# An antibody Fv against a peptidoglycan recognition domain

A lysine on one loop of the target meets three acidic side chains from the antibody's heavy chain. The target is a bacterial peptidoglycan recognition protein family domain-containing protein, and the binder is an Fv. All structures here are models, and every binding outcome is predicted from them rather than measured.

Target sequence: MRKINEIIVHCTATQDGKNIKVEDINRWHKERGWNMIGYHYVVYLDGSVHVGRSEEQIGAHCLKHNTNSIGVVYVGGLDTEGRPKDTRTEAQKKGLRQILTELKRKYPKATIHSHKDFAPKACPSFDATKEYKDIK

Starting Fv: VH: QVQLVQSGAEVKKPGASVKVSCKGSGYSSPQDETHWVRQAPGQRLEWIGEILTGATGTKYNQKFKGRVTLTVDISASTAYMELSSLRSEDTAVYYCAREGPSYDIGMGIWGQGTLVTVSS VL: DVVMTQSPLSLPVTPGEPASISCRSSQSVTEKYGALYVNWYLQKPGQSPQLLIYGADDRYSGVPDRFSGSGSGTDFTLKISRVEAEDVGVYYCMQLTHTPATFGQGTKVEIK

Backbone model:
């Protein structure tokens, strides 16, 4: 069992409404030279939560923060012109909160963060650190 | 292995535009970042901006705002930087750089550079 | 803009000797949660810059272990434990924590 200190929220950095699946992300990450998708969980446009990399495995989603974290990504994060935008559907907001709540129960000492807390990026195109501060 | 190959040297007159291309593998992902940096003769490196694959104009150095356009053509695996209203002080080697195999490294893999000469 | 100031700007060395390059930022380049985006690059004569150190202290893949980085806040150091002839060129620090990314003046390392 890996020690988990952080749960890090990402977006796929894809345009509003574009349907992205685990298989797409897995292909992108293999092209980077990795064995498989670097996120642990993917939240689809319909709010359903899909497993990427097993929680037992170290992820590949946030420099210097992979060893002791869980990476959760939602599909979206850009407007139709490619600018950062909170594109979460209402279903995704519910699905994200559900998986984050489950992970927080499993890892009660872990803190929930935005990718942009640790990187000079707009990801996840909203302030997840602030929004999920209430999850205990 | 990722390689970035840039277009050849350009000679331009003041007031013209230049479009530099940067071709590489791995541009199929919308999450890939491409940075553009220039170096005038004998000067330090100067960051121009960055773009996510599939998006235009993600971030620009404000020094170049209004004169620079960054784009990516995913099907051609090519990023572009267009600089307009060229001046003699825009004479420099222009580099593209990609984030590299890990997220968040910044400018890990660099193209060979493209000399742009602006002269009357 | 964050100004990155390198010292020294010229560093003649004898092969086998250590070298140390300092980089100071005009403001803290450590983010709220400790994220730190300071990189070191070597530009060999006639070549593109190549990454040596990222995140202030992590060695990039393939970079010899004689290169090490350290620092936080506003003060950063690149060390070469034993300079080799292939290490000549101009070394740049860079911060990416704040937009725009900015580079130091460069430090020219050369064999004396």
């Amino acid at each position: 069992m890996r020690k988990i200190n952080e749960i890090i929220v990402h977006c796929t950095a894809t345009q509003d409404g574009k349907n992205i699946k685990v298989e797409d992300i897995n292909r992108w990450h293999k092209e980077r030279g990795w064995n498989m998708i670097g996120y642990h969980y993917v939240v689809y446009l319909d709010g359903s939560v899909h497993v990427g990399r097993s929680e037992e495995q170290i992820g590949a989603h946030c420099l210097k923060h992979n060893t002791n974290s869980i990476g959760v990504v939602y599909v979206g994060g850009l407007d139709t012109e490619g600018r950062p935008k909170d594109t979460r559907t209402e279903a995704q907001k519910k699905g994200l909160r559900q998986i984050l709540t489950e992970l927080k129960r499993k890892y009660p000492k872990a803190t929930i963060h935005s990718h942009k807390d640790f990187a000079p990026k707009a990801c996840p195109s909203f302030d997840a650190t602030k929004e999920y501060k209430d999850i205990k | 292995q990722v390689q970035l190959v840039q277009s050849g040297a350009e000679v331009k007159k003041p007031g013209a535009s230049v479009k530099v291309s940067c071709k590489g593998s791995g541009y199929s992902s919308p999450q890939d970042e491409t940075h553009w940096v220039r170096q005038a003769p004998g000067q330090r490196l100067e960051w121009i901006g960055e773009i996510l694959t599939g998006a235009t104009g993600t971030k620009y150095n404000q020094k170049f705002k209004g004169r620079v356009t960054l784009t990516v053509d995913i099907s051609a695996s090519t990023a572009y930087m267009e600089l307009s209203s060229l001046r003699s002080e825009d004479t420099a080697v222009y580099y593209c750089a990609r984030e590299g195999p890990s997220y968040d490294i910044g400018m890990g893999i660099w193209g060979q550079g493209t000399l742009v000469t602006v002269s009357s | 803009d964050v100004v990155m100031t390198q010292s020294p700007l010229s560093l003649p060395v004898t092969p086998g000797e250590p070298a140390s390059i300092s980089c100071r930022s005009s403001q803290s380049v450590t983010e709220k949660y400790g994220a730190l985006y300071v990189n070191w690059y070597l530009q060999k004569p006639g070549q593109s810059p190549q990454l040596l150190i990222y995140g202030a202290d992590d060695r990039y893949s393939g970079v010899p272990d004689r290169f090490s980085g350290s620092g936080s806040g506003t003060d950063f150091t690149l060390k070469i434990s034993r300079v080799e002839a292939e290490d000549v060129g101009v070394y740049y620090c860079m911060q990416l924590t704040h937009t725009p990314a900015t580079f130091g003046q460069g430090t020219k390392v050369e064999i004396k």

Numbering is sequential along each chain. Binder residues are marked heavy or light, and unmarked residues belong to the target. Each mutant is built on and compared with the baseline, the best design so far.

## 1. Heavy Gly54Arg and light Tyr33Asp

Heavy Gly54 in CDR-H2 grazes target Gln15, while light Tyr33 in CDR-L1 lies against target His113, Asp117 and Phe118. The bottom line on this pair is far poorer predicted binding.

No reliable pose emerges, so new contacts are unknown. Trading an aromatic ring for a carboxylate beside Asp117 is a plausible cause, but the arginine may share the blame.

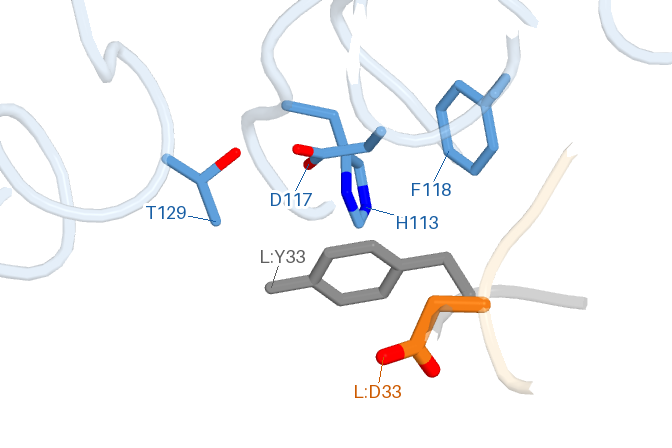
Light Tyr33Asp, old side chain in gray and new in orange, with target His113, Asp117 and Phe118 in blue. Dashes in these pictures mark polar contacts in a single prediction; the text goes by what most predictions agree on, which may be fewer bonds.

## 2. Heavy Gly57Tyr

Heavy Gly57 in CDR-H2 has no stable target contact. Swapped into the baseline, tyrosine boosts predicted binding and is carried forward.

The ring rests on Pro84, and heavy Glu99 gains a salt bridge to Arg32. Covering previously unused surface probably helps.

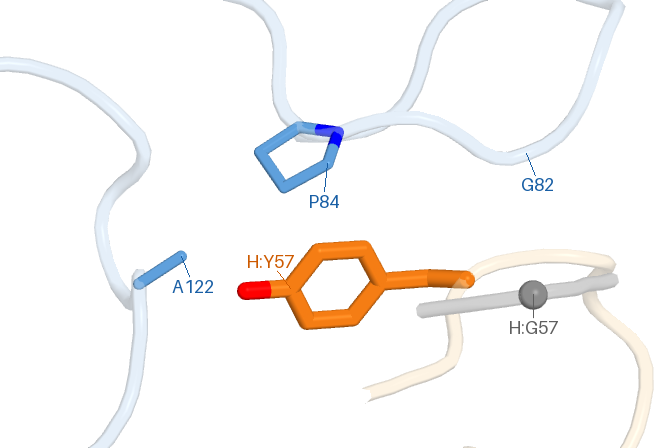
Heavy Gly57Tyr with target Gly82, Pro84 and Ala122.

## 3. Heavy Thr58Ala and light Glu31Asn

Heavy Thr58 in CDR-H2 makes no lasting contact, and light Glu31 in CDR-L1 just reaches Asp117. The mutant's modelled grip tightens, and both replacements join the baseline.

Light Asn31 hydrogen-bonds to the Asp117 backbone, while heavy Ala58 remains unengaged. Heavy Thr56 and heavy Tyr57 gain backbone bonds to Glu81, though the Pro84 contact and one salt bridge to Lys121 disappear. Removing a negative charge beside Asp117 may help, but neither replacement is tested alone.

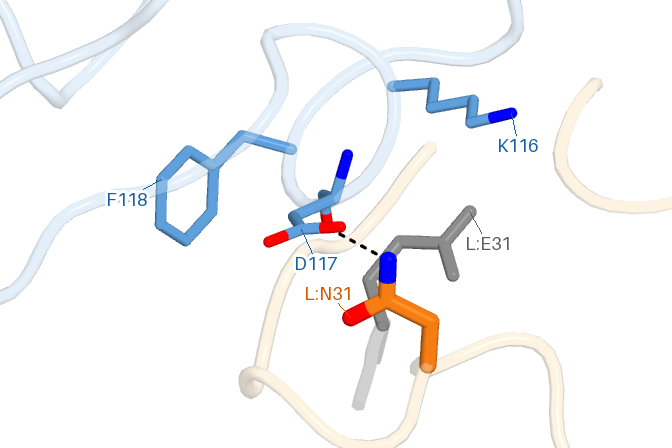
Light Glu31Asn with target Lys116, Asp117 and Phe118.

## 4. Heavy Gln31Gly

Heavy Gln31 in CDR-H1 touches Trp28 and hydrogen-bonds to His29, Tyr39 and the Thr12 backbone. Glycine here has a neutral influence on predicted binding, so the baseline stands.

Only a faint contact with Ala13 remains. A new backbone bond from heavy Ser28 to Trp28 and a restored salt bridge from heavy Glu33 to Lys121 may compensate.

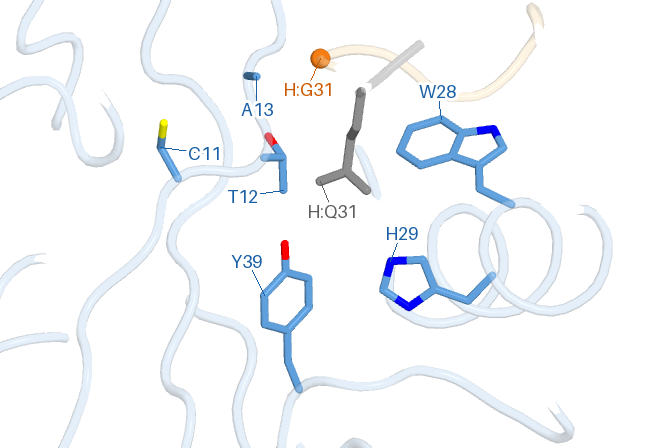
Heavy Gln31Gly with target Thr12, Trp28, His29 and Tyr39.

## 5. Heavy Leu52Trp

Heavy Leu52 in CDR-H2 sits against Leu78. The verdict on tryptophan is poorer predicted binding, and leucine stays.

The indole contacts Ala13 instead. A bulky, rigid ring probably fits this space less well than an aliphatic chain.

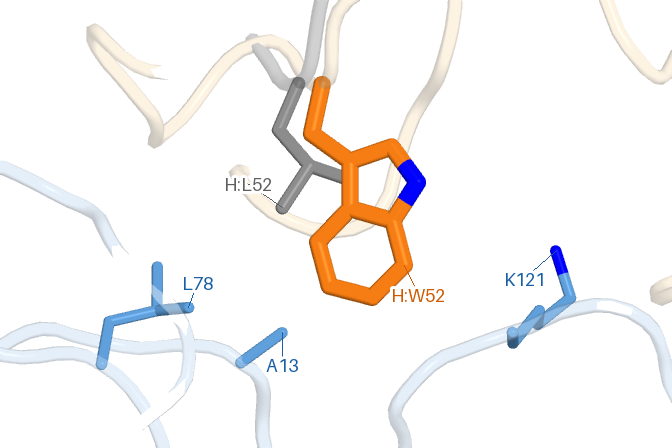
Heavy Leu52Trp with target Ala13, Leu78 and Lys121.

## 6. Heavy Gly54Asp and light Tyr54Leu

Heavy Gly54 brushes Gln15, and light Tyr54, a framework residue, leans on Leu63. Placed in the baseline, the pair leaves predicted binding about the same and is not kept.

Heavy Asp54 forms a salt bridge with Lys18 and a backbone bond to Gln15, while light Leu54 still covers Leu63. Heavy Glu99 loses its bridge to Arg32, so gains and losses may cancel.

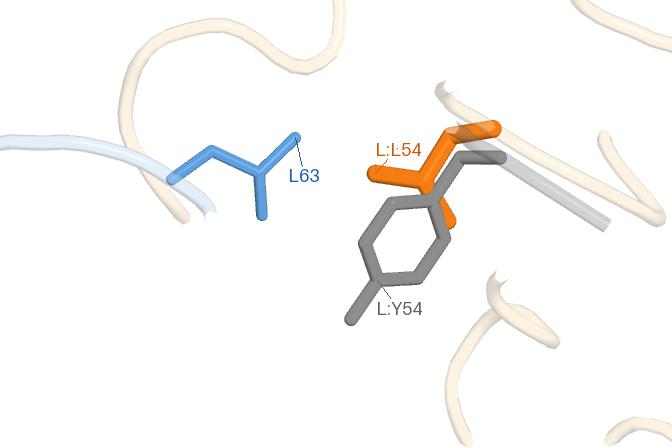
Light Tyr54Leu with target Leu63.

## 7. Light Asn31Tyr

Light Asn31 hydrogen-bonds to the Asp117 backbone. With tyrosine, the predicted grip neither tightens nor loosens, and asparagine stays.

The ring lies along Lys116 through Pro120, with hydrogen bonds to the Lys116 and Ala119 backbones. However, light Ala35 and light Tyr37 lose their packing against Phe118, suggesting that contact is merely redistributed.

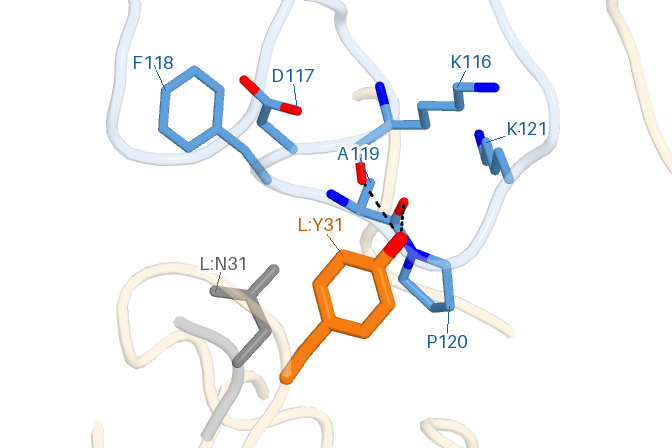
Light Asn31Tyr with target Lys116 through Lys121.

## 8. Heavy Asp104Trp and light Tyr37Arg

Heavy Asp104 in CDR-H3 pairs with Lys121 and hydrogen-bonds to His115 and the Leu63 backbone. Light Tyr37 in CDR-L1 covers Phe118 through Pro120 and bonds to that segment's backbone. Together, the replacements strongly disfavor predicted binding and are dropped.

Heavy Trp104 touches His115 and Lys121, and light Arg37 touches only Pro120. Both positions lose their polar bonds, as does heavy Tyr103 with His29. That likely explains the fall, though each replacement's share is unknown.

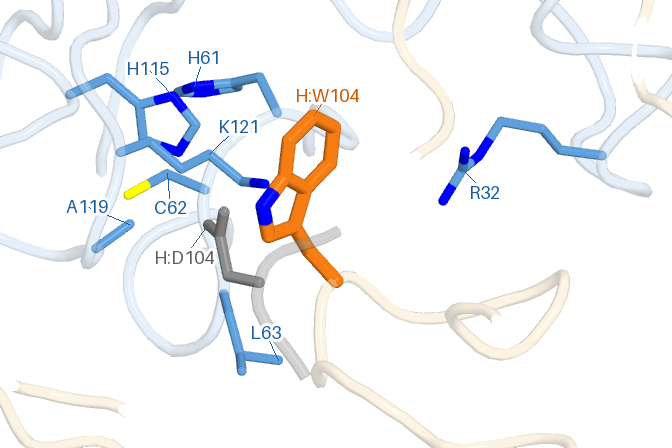
Heavy Asp104Trp with target Leu63, His115, Ala119 and Lys121.

## 9. Light Leu96Trp

Light Leu96 in CDR-L3 rests against Pro120. The net result with tryptophan is essentially unaffected predicted binding, and the baseline holds.

The larger ring also touches only Pro120, so its extra surface apparently goes unused.

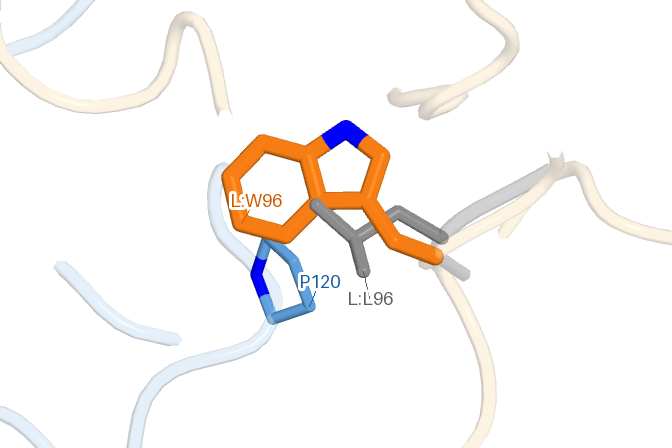
Light Leu96Trp with target Pro120.

## 10. Heavy Leu52Met

Heavy Leu52 makes a hydrophobic contact with Leu78. Swapped in, methionine does not appreciably alter predicted binding and is not retained.

Like tryptophan, it shifts to Ala13. Leaving Leu78 therefore seems tolerable, and the earlier penalty more likely reflects tryptophan's bulk.

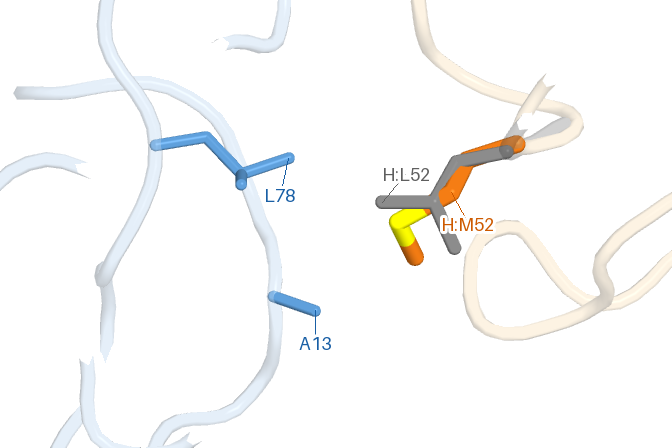
Heavy Leu52Met with target Ala13 and Leu78.

## 11. Light Leu96Ala

Light Leu96, against Pro120, is shortened to alanine. The modelled grip stays much the same, and leucine remains.

Alanine hardly reaches Pro120. With both larger and smaller residues tolerated, this contact probably contributes little.

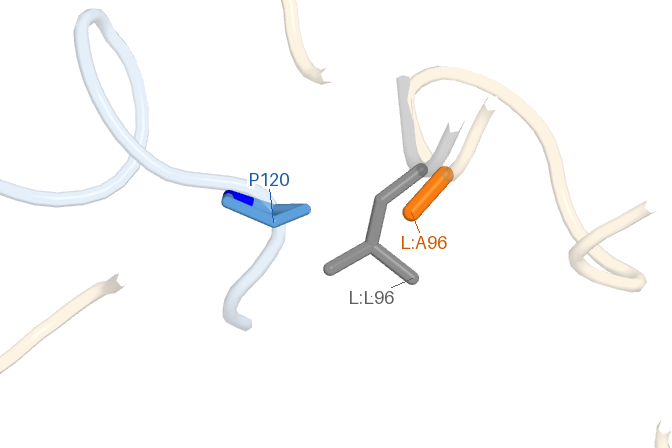
Light Leu96Ala with target Pro120.

## 12. Heavy Ser29Asp

Heavy Ser29 in CDR-H1 skims Trp28. Aspartate at this position favors predicted binding and enters the baseline.

It nestles against Trp28 and Arg32 and forms a salt bridge with the arginine. This charge pairing probably outweighs the contacts that heavy Gln31 loses as it shifts toward Cys11 and Ala13.

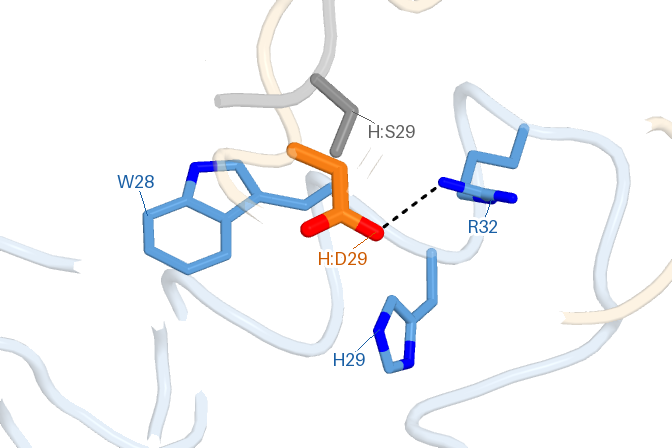
Heavy Ser29Asp with target Trp28, His29 and Arg32.

## 13. Heavy Gly26Ile

Heavy Gly26 in CDR-H1 lightly touches Glu31 and Arg32. The bottom line on isoleucine is little change in predicted binding, so glycine stays.

Isoleucine finds no stable partner. Heavy Tyr27 gains contact with Glu31 and Arg32 while heavy Asp32 loses its bridge to Arg32, possibly an even trade.

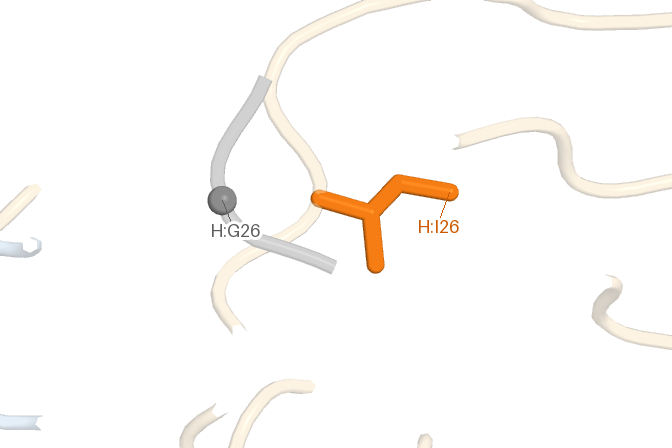
Heavy Gly26Ile, with the old binder laid onto the new pose and no target residue close enough to draw.

## 14. Heavy Gly26Asn

The same glycine, at the fringe of Glu31 and Arg32, becomes asparagine. In the baseline, this replacement leaves predicted binding about level and is set aside.

Asparagine only grazes the same pair, suggesting that the position is peripheral.

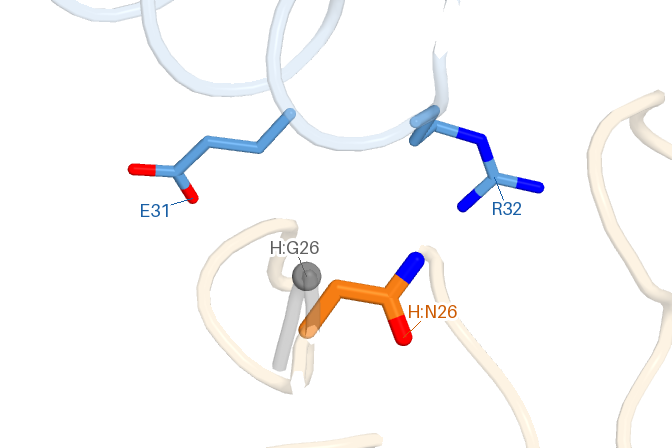
Heavy Gly26Asn with target Glu31 and Arg32.

## 15. Light Gly55Ile

Light Gly55 in CDR-L2 hydrogen-bonds to Lys64 through its backbone. The mutant's predicted grip is neither firmer nor looser, and glycine is kept.

Isoleucine lies against Leu63 and Lys64 without that bond, so added packing may simply offset the loss.

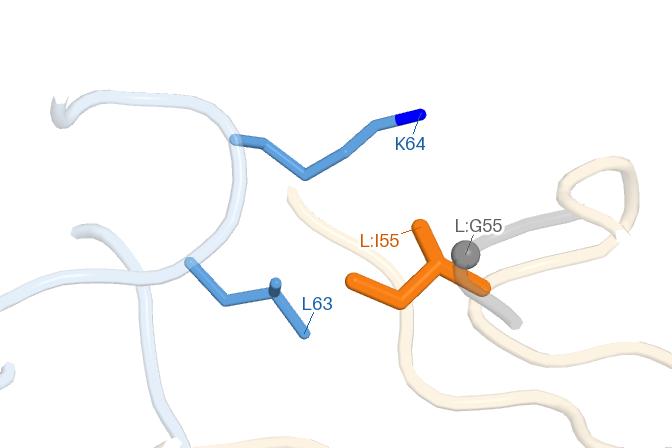
Light Gly55Ile with target Leu63 and Lys64.

## 16. Heavy Gly26Met and heavy Tyr103Glu

Heavy Gly26 skirts Glu31 and Arg32, while heavy Tyr103 in CDR-H3 hydrogen-bonds to His29 and sits among Arg32, Trp34 and His61. The pair is neutral for predicted binding and is not adopted.

Heavy Met26 scarcely reaches Glu31. Heavy Glu103 bonds to Asn66 and the backbone of His61 through Leu63, perhaps making up for the missing ring and a lost salt bridge from heavy Asp32 to Arg32.

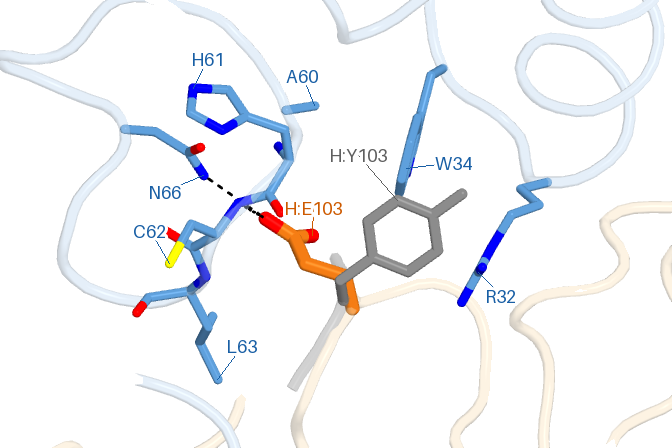
Heavy Tyr103Glu with target Trp34, His61, Cys62, Leu63 and Asn66.

## 17. Heavy Thr56Ser

Heavy Thr56 in CDR-H2 hydrogen-bonds to the Glu81 backbone. The verdict on serine is unaffected predicted binding, and threonine stays.

Serine makes the same bond, so the methyl group appears dispensable.

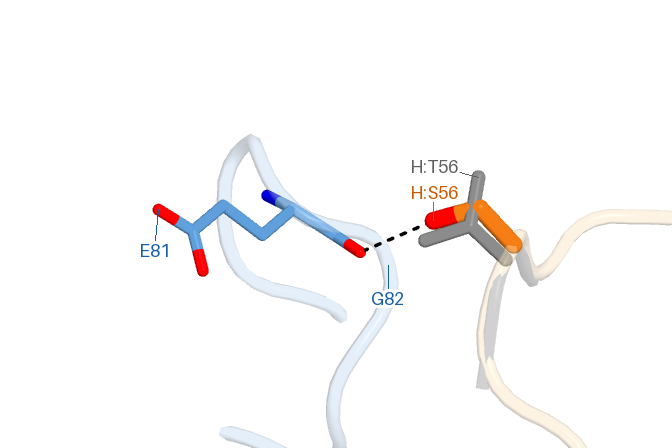
Heavy Thr56Ser with target Glu81 and Gly82.

## The best design and what the target wants

Mutant 12 is the best overall, with far better predicted binding than the start and a confidently modelled interface. It carries heavy Ser29Asp, heavy Gly57Tyr, heavy Thr58Ala and light Glu31Asn.

Final Fv: VH: QVQLVQSGAEVKKPGASVKVSCKGSGYSDPQDETHWVRQAPGQRLEWIGEILTGATYAKYNQKFKGRVTLTVDISASTAYMELSSLRSEDTAVYYCAREGPSYDIGMGIWGQGTLVTVSS VL: DVVMTQSPLSLPVTPGEPASISCRSSQSVTNKYGALYVNWYLQKPGQSPQLLIYGADDRYSGVPDRFSGSGSGTDFTLKISRVEAEDVGVYYCMQLTHTPATFGQGTKVEIK

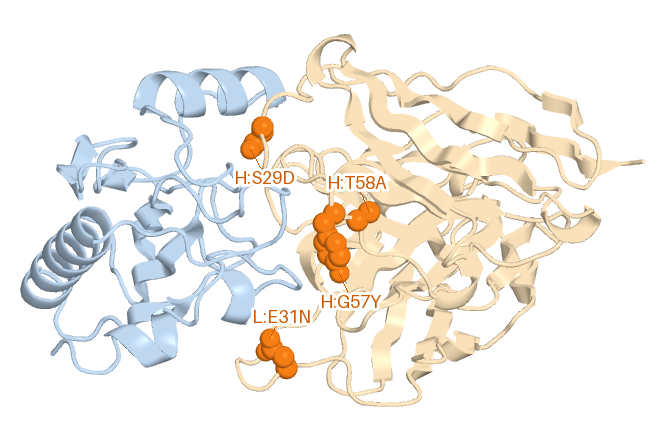
The final complex, with the target in pale blue, the binder in pale orange and side chains that differ from the start as orange spheres.

The predictions favor acidic side chains facing the target's basic residues. Arg32 pairs with heavy Asp29, heavy Asp32 and heavy Glu99; Lys121 with heavy Glu33, heavy Glu99 and heavy Asp104; and Lys64 with light Asp57 and light Asp58.

They also favor aromatic cover, with light Tyr33 and light Tyr37 around Phe118 and heavy Tyr57, which ends up against Arg83. Beside Asp117, an uncharged hydrogen-bonding residue appears to suit light position 31. Heavy position 52 accepts a flexible hydrophobic chain and heavy position 56 a small hydroxyl-bearing one, while heavy position 26 and light position 96 tolerate varied sizes without gain.

The models argue against tryptophan at heavy position 52. They also caution against replacing heavy Asp104 with a bulky ring, putting charges in place of light Tyr33 or light Tyr37, or adding arginine at heavy position 54, although that evidence comes only from paired replacements.